Target, GDP-mannose pyrophosphatase from an unclassified Verrucomicrobiota bacterium: MKRSDLVHEGEGWETVSSDPQFANAHVEVVTDQVRTPSHSRPREWTVVHRKAAVIIAPMTCEGKIVLIHQERVPIREAIWEMPSGQIDNVLEPDQEQVKAVALRELREEAGYELASDGELITLGDYFSSPGFTDERGYFFLARPVVPCPMFVREESESILDCRPFSIPKIRRMIAENEIRDANTLGMWARLSARDLLSR

Starting nanobody (VHH): QVQLAETGGGLVQPGGARTLSCAASESVSSMALIGWYRQAPGKPRELVAEIIGGGIKTYGDSLKGRFTISRDNAANTVNLQMNNLAPEDTALYYCNAFVFRGNTAYNYWGQGTQVTVSS

The site comprises a target helix bearing Q97, K99, A100, L103, R104 and R107, the strands and loop from E113 to I121, and loops around V90 and M150. The binder's CDR1 and CDR2 meet the helix, CDR3 covers target L103 and pairs its backbone with target G118 and L120, and framework residues reach target R107 and M150. Numbering is sequential along each chain and follows no antibody scheme. All structures and outcomes reflect a computational prediction of the interface, not laboratory measurement.

I56L+Y106R reduces predicted binding relative to the starting design. In CDR2, I56 rests against target N89, V90 and Q97, whereas Y106 in CDR3 has no consistent partner. The mutant cannot be placed reliably, so the contacts do not show which substitution is responsible.

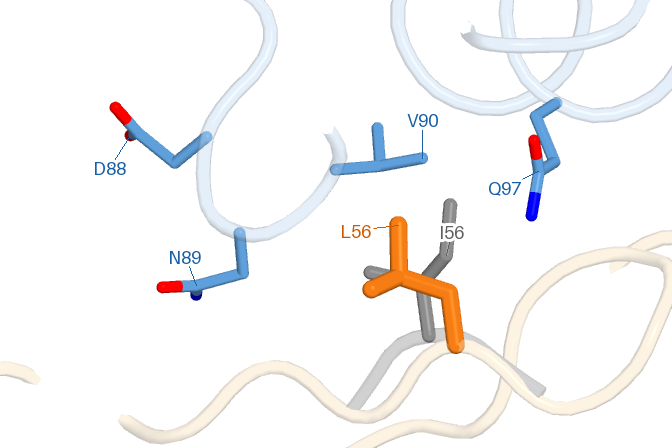
I56L near target D88, N89, V90 and Q97, with the old side chain in gray, the new one in orange and target residues in blue. Here and below, any dashes link polar atoms that lie close in one sampled model; the text goes by what most predictions agree on, which may be fewer bonds.

A32K leaves predicted binding essentially unchanged. The CDR1 alanine only grazes target A100, while the longer lysine reaches target E96. The binder's G53 backbone gains a hydrogen bond to target Q97, but I56 parts from target N89. These shifts may offset one another, and the starting design remains the current lead.

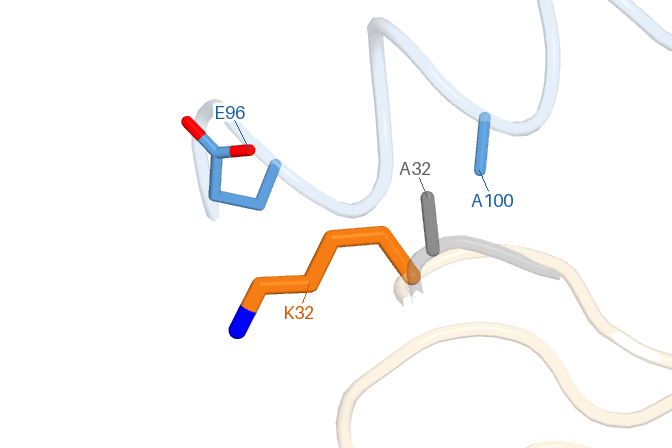
A32K beside target E96 and A100.

With F98W+Y106N, predicted binding is greatly improved, and this CDR3 mutant becomes the current lead. F98 lies against target L103 and R107; the larger tryptophan keeps L103 and reaches L114, plausibly covering more nonpolar surface. N106 forms a hydrogen bond to target D117 that tyrosine did not make, although binder N107 loses its bond to target E113. This comparison alone cannot divide the credit.

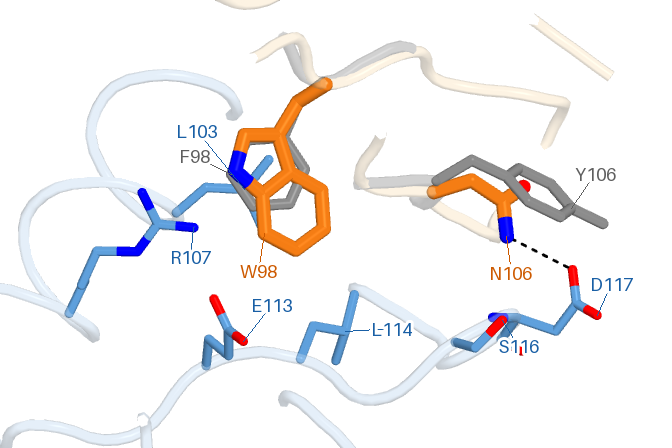
F98W+Y106N with target L103, R107, L114 and D117.

Predicted binding is reduced by I52V+F100L. In CDR2, valine retains target A100 but exchanges R104 for V101. In CDR3, leucine keeps target K99 and L103 yet falls short of L120, which the phenyl ring reaches. Either smaller side chain could loosen the packing, and neither is kept.

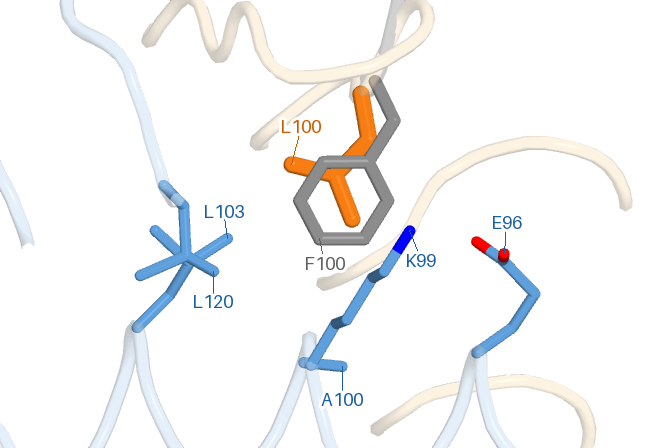
F100L among target K99, L103 and L120.

F100Y+N103D sharply reduces predicted binding. In the current lead, F100 sits among target K99, L103 and L120, and N103 pairs its backbone with that of L120. A hydroxyl may be unwelcome in that nonpolar patch, or aspartate may be repelled by target E119, but the mutant yields no dependable structure in which to check either idea.

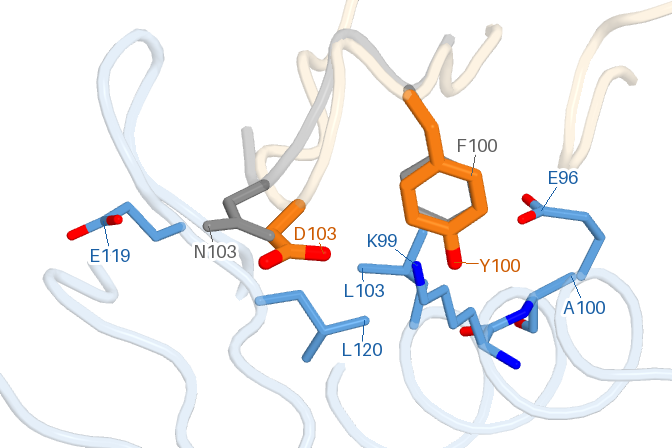
F100Y+N103D with target K99, L103, E119 and L120.

T104V brings a large improvement in predicted binding and is carried forward. The CDR3 threonine touches target D117 and G118, and valine touches only D117. Elsewhere, binder A32 settles onto target A100 and binder L33 leaves target L103. Replacing a hydroxyl with a methyl may lower the cost of shedding water or favor an extended backbone, though the contacts do not explain so large a gain.

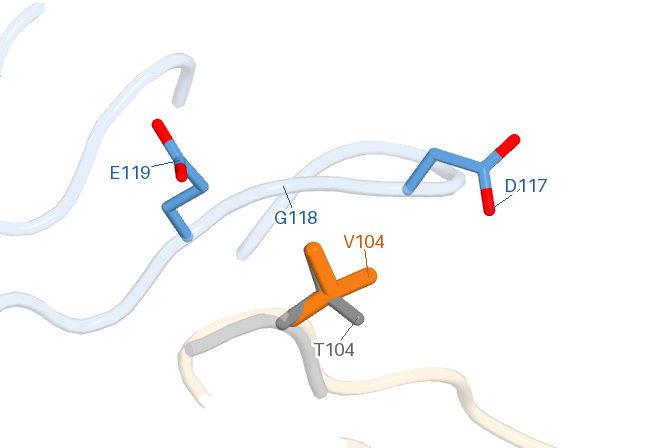
T104V beside target D117, G118 and E119.

For A32S+A105S, predicted binding is strongly reduced. Binder A32 contacts target A100, and binder A105 makes a backbone hydrogen bond with target G118. Serine could in principle keep that bond, so the cost may come from adding hydroxyls in close, nonpolar surroundings. With no reliable placement of the mutant, this remains conjecture.

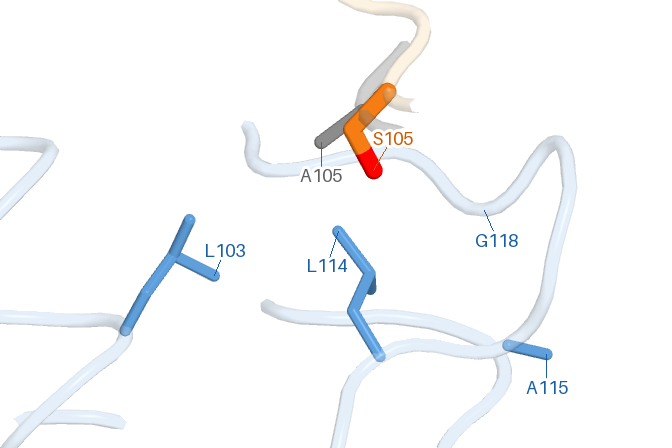
A105S near target L103, L114, A115 and G118.

N106Y, which restores the starting residue, reduces predicted binding. Asparagine hydrogen-bonds to both the backbone and side chain of target D117, whereas tyrosine merely leans on it. New backbone bonds from binder A105 and N107 to target D117 and S116 apparently do not compensate, and binder W98 loses target E113. This single substitution supports a contribution from N106 itself, probably through its compact amide.

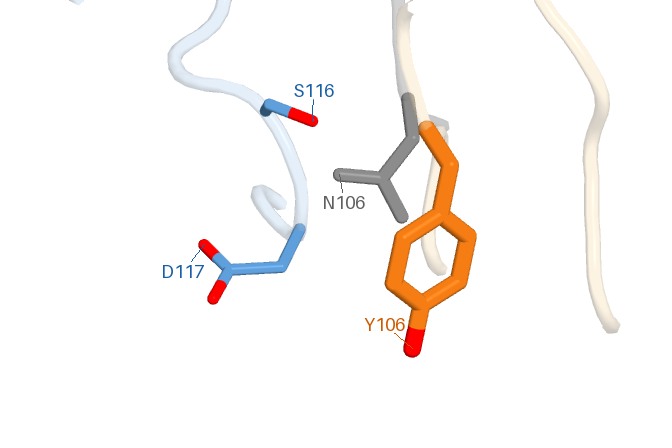
N106Y beside target S116 and D117.

I56M+F100Y causes a large reduction in predicted binding. The original residues contact target V90 and the K99, L103 and L120 patch, respectively, and the mutant has no well-defined binding mode. Both mutants containing F100Y fare poorly, which casts suspicion on the hydroxyl, although neither tests it alone.

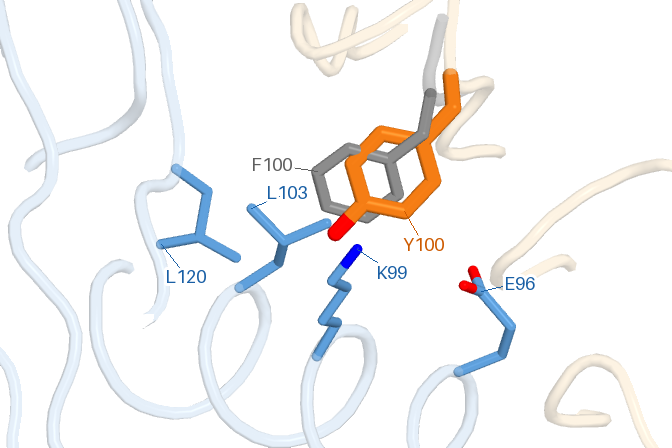
F100Y among target E96, K99, L103 and L120.

With I56F+F100I, predicted binding is again greatly reduced. F56 adds target N89 to the V90 contact, while binder I100 loses target L120, as leucine did. The framework gains contacts with target F151, but binder E50 loses its salt bridge to target R107. The recurring loss of L120 suggests that the reach of F100 matters, though the bulkier residue at binder position 56 may also contribute.

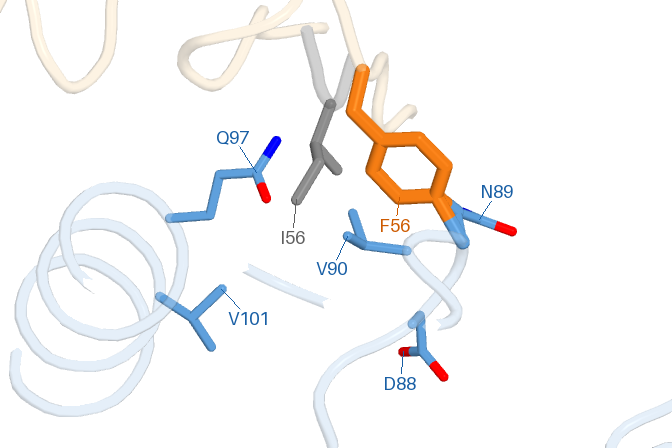
I56F near target N89, V90, Q97 and V101.

W98K severely reduces predicted binding. The indole spans target L103, E113 and L114, whereas lysine only brushes L103 and forms no salt bridge with E113. Binder N106 also loses both bonds to target D117. A broad ring thus appears to fill this surface, and perhaps brace CDR3, in a way that a flexible, charged chain cannot.

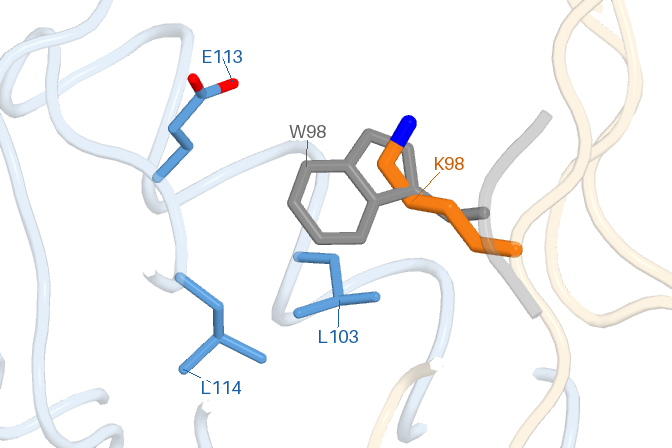
W98K with target L103, E113 and L114.

A32Y+I52Q leaves predicted binding much reduced. In the current lead, A32 touches target A100, and I52 covers target A100, V101 and R104. The mutant cannot be positioned with confidence; crowding by tyrosine and a polar glutamine against the nonpolar helix face are both plausible causes.

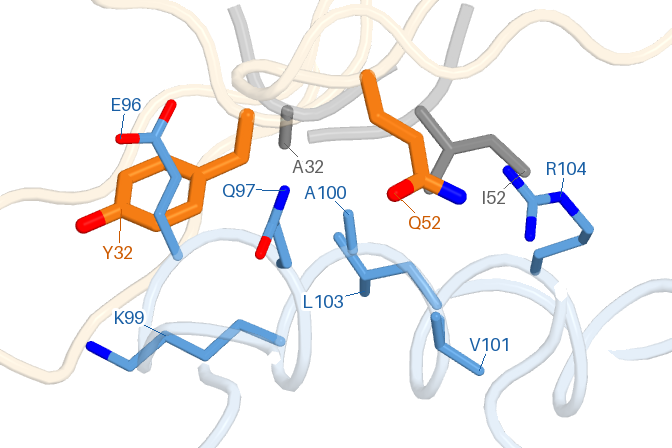
A32Y+I52Q with target E96, A100, V101 and R104.

A32I alone reduces predicted binding by a wide margin. Isoleucine touches more of the target than alanine does, adding E96 and K99 to A100. However, binder I52 loses target V101, W98 loses target E113, and N106 loses its bond to the target D117 backbone. Branching close to the backbone may push the binder out of register, which the flexible lysine tolerated in the starting design could avoid.

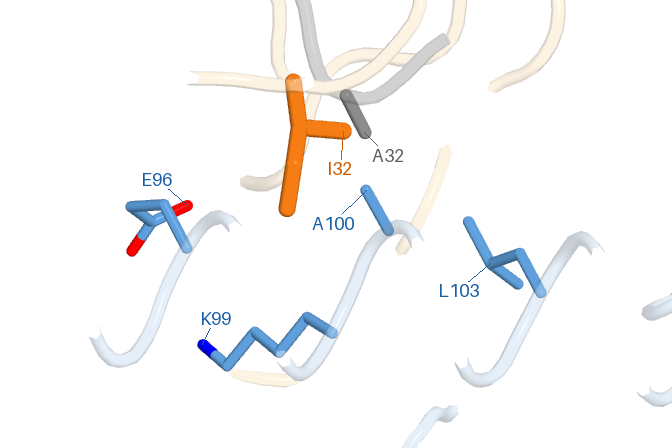
A32I beside target E96, K99, A100 and L103.

Predicted binding is improved by L33I+G55S, which becomes the current lead. In CDR1, residue 33 keeps target R104 and shifts from A100 to L103. In CDR2, serine hydrogen-bonds to target Q97, where glycine had no lasting contact. The binder's G53 backbone also bonds to Q97 and its N103 to target K99, gains that may outweigh the approach of binder D61 to the like-charged target E154.

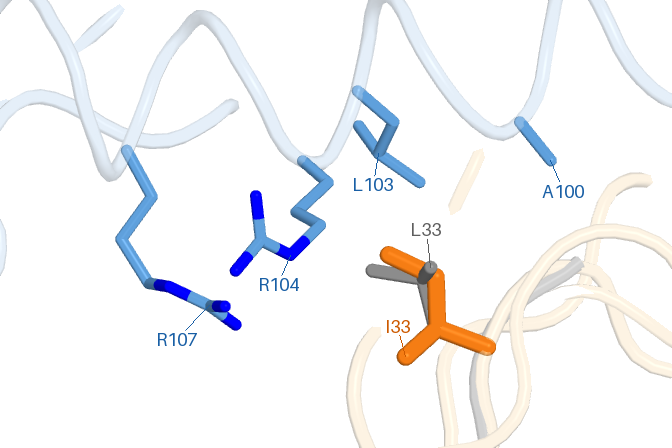
L33I with target A100, L103, R104 and R107.

G53Y reduces predicted binding. The CDR2 glycine bonds through its backbone to target Q97; tyrosine instead bonds to target E96 and lies across E96, Q97 and A100. Meanwhile, binder E50 loses its salt bridge to target R104, suggesting that the ring is accommodated at the expense of more valuable interactions.

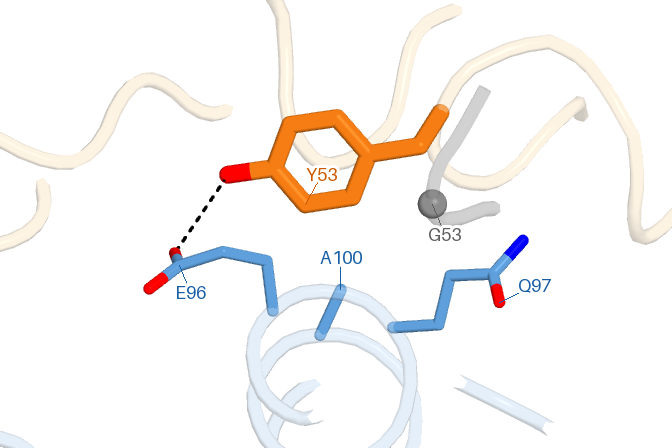
G53Y beside target E96, Q97 and A100.

After the reversion I33L, predicted binding is about the same. Both isomers contact target L103 and R104, so either aliphatic shape seems adequate. This points to G55S as the likelier source of the gain from L33I+G55S. The current lead retains I33.

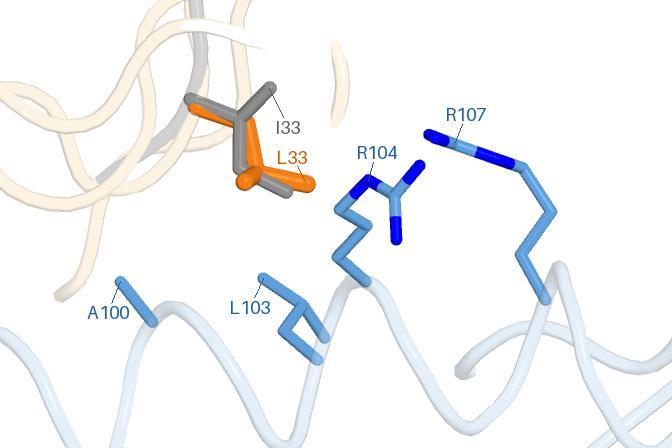
I33L with target A100, L103, R104 and R107.

V104R makes no appreciable difference to predicted binding and is not adopted. Where valine rests on target D117, arginine bonds to the D117 backbone and forms a salt bridge with target E119. The cost of desolvating and ordering a long, charged side chain may cancel these additions.

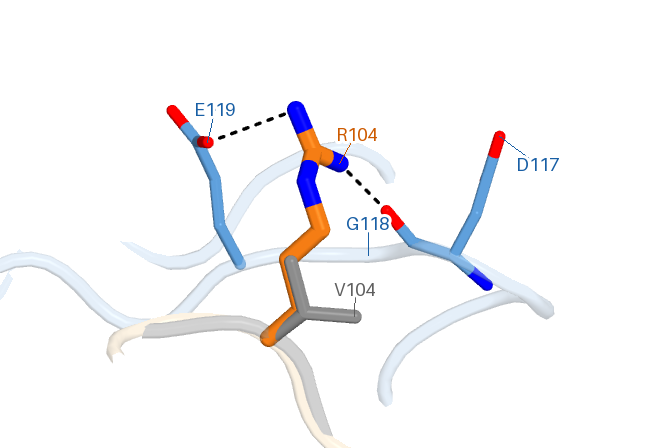
V104R beside target D117, G118 and E119.

N103E likewise leaves predicted binding effectively unchanged, and N103 stays. Backbone pairing with target L120 persists. Glutamate gives up the bond to target K99 and approaches the acidic target E119, but gains contact with target I121. The backbone may therefore matter more here than the side chain.

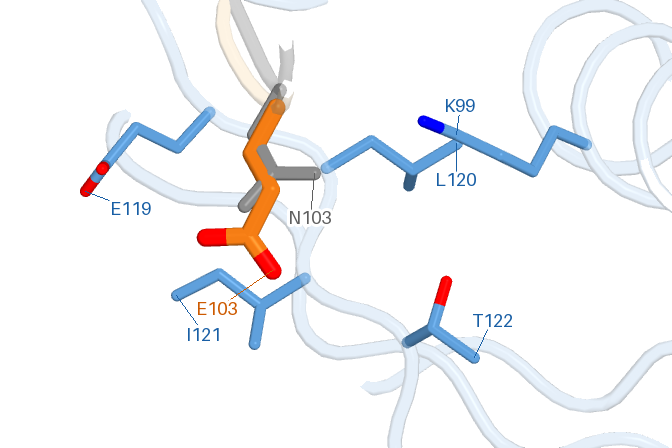
N103E with target K99, E119, L120 and I121.

The best design overall is L33I+G55S+F98W+T104V+Y106N, with a confidently modelled interface and predicted binding greatly improved over the start.

Final sequence: QVQLAETGGGLVQPGGARTLSCAASESVSSMAIIGWYRQAPGKPRELVAEIIGGSIKTYGDSLKGRFTISRDNAANTVNLQMNNLAPEDTALYYCNAWVFRGNVANNYWGQGTQVTVSS

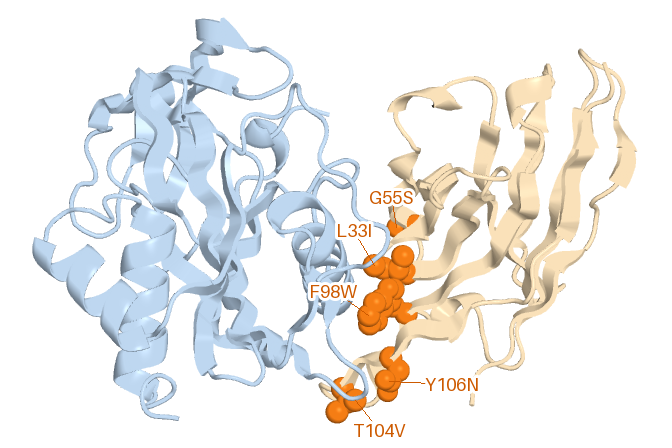
The final complex, with the target in pale blue, the binder in pale orange and side chains that differ from the start as orange spheres.

Taken together, the predictions favor a binder whose CDR3 covers target L103, L114 and L120 with aromatic side chains, W98 and F100, while residues 103 and 105 pair their backbones with target L120 and G118. Beside target D117, they prefer asparagine to tyrosine at binder position 106 and valine to threonine at 104, where arginine serves about as well as valine. Along the target helix and V90, the favored binder has aliphatic residues at 33, 52 and 56 and probably benefits from a serine at 55 facing target Q97. Its E50 pairs with target R104 and R107, and its Y37 bonds to R107, although neither binder position is varied.

The predictions disfavor isoleucine at binder position 32, tyrosine at 53 and lysine at 98. Every replacement of I52, I56 or F100 also fares worse, though always in a double mutant. Added local contact is not expected to help when it displaces the interactions that already hold the interface together.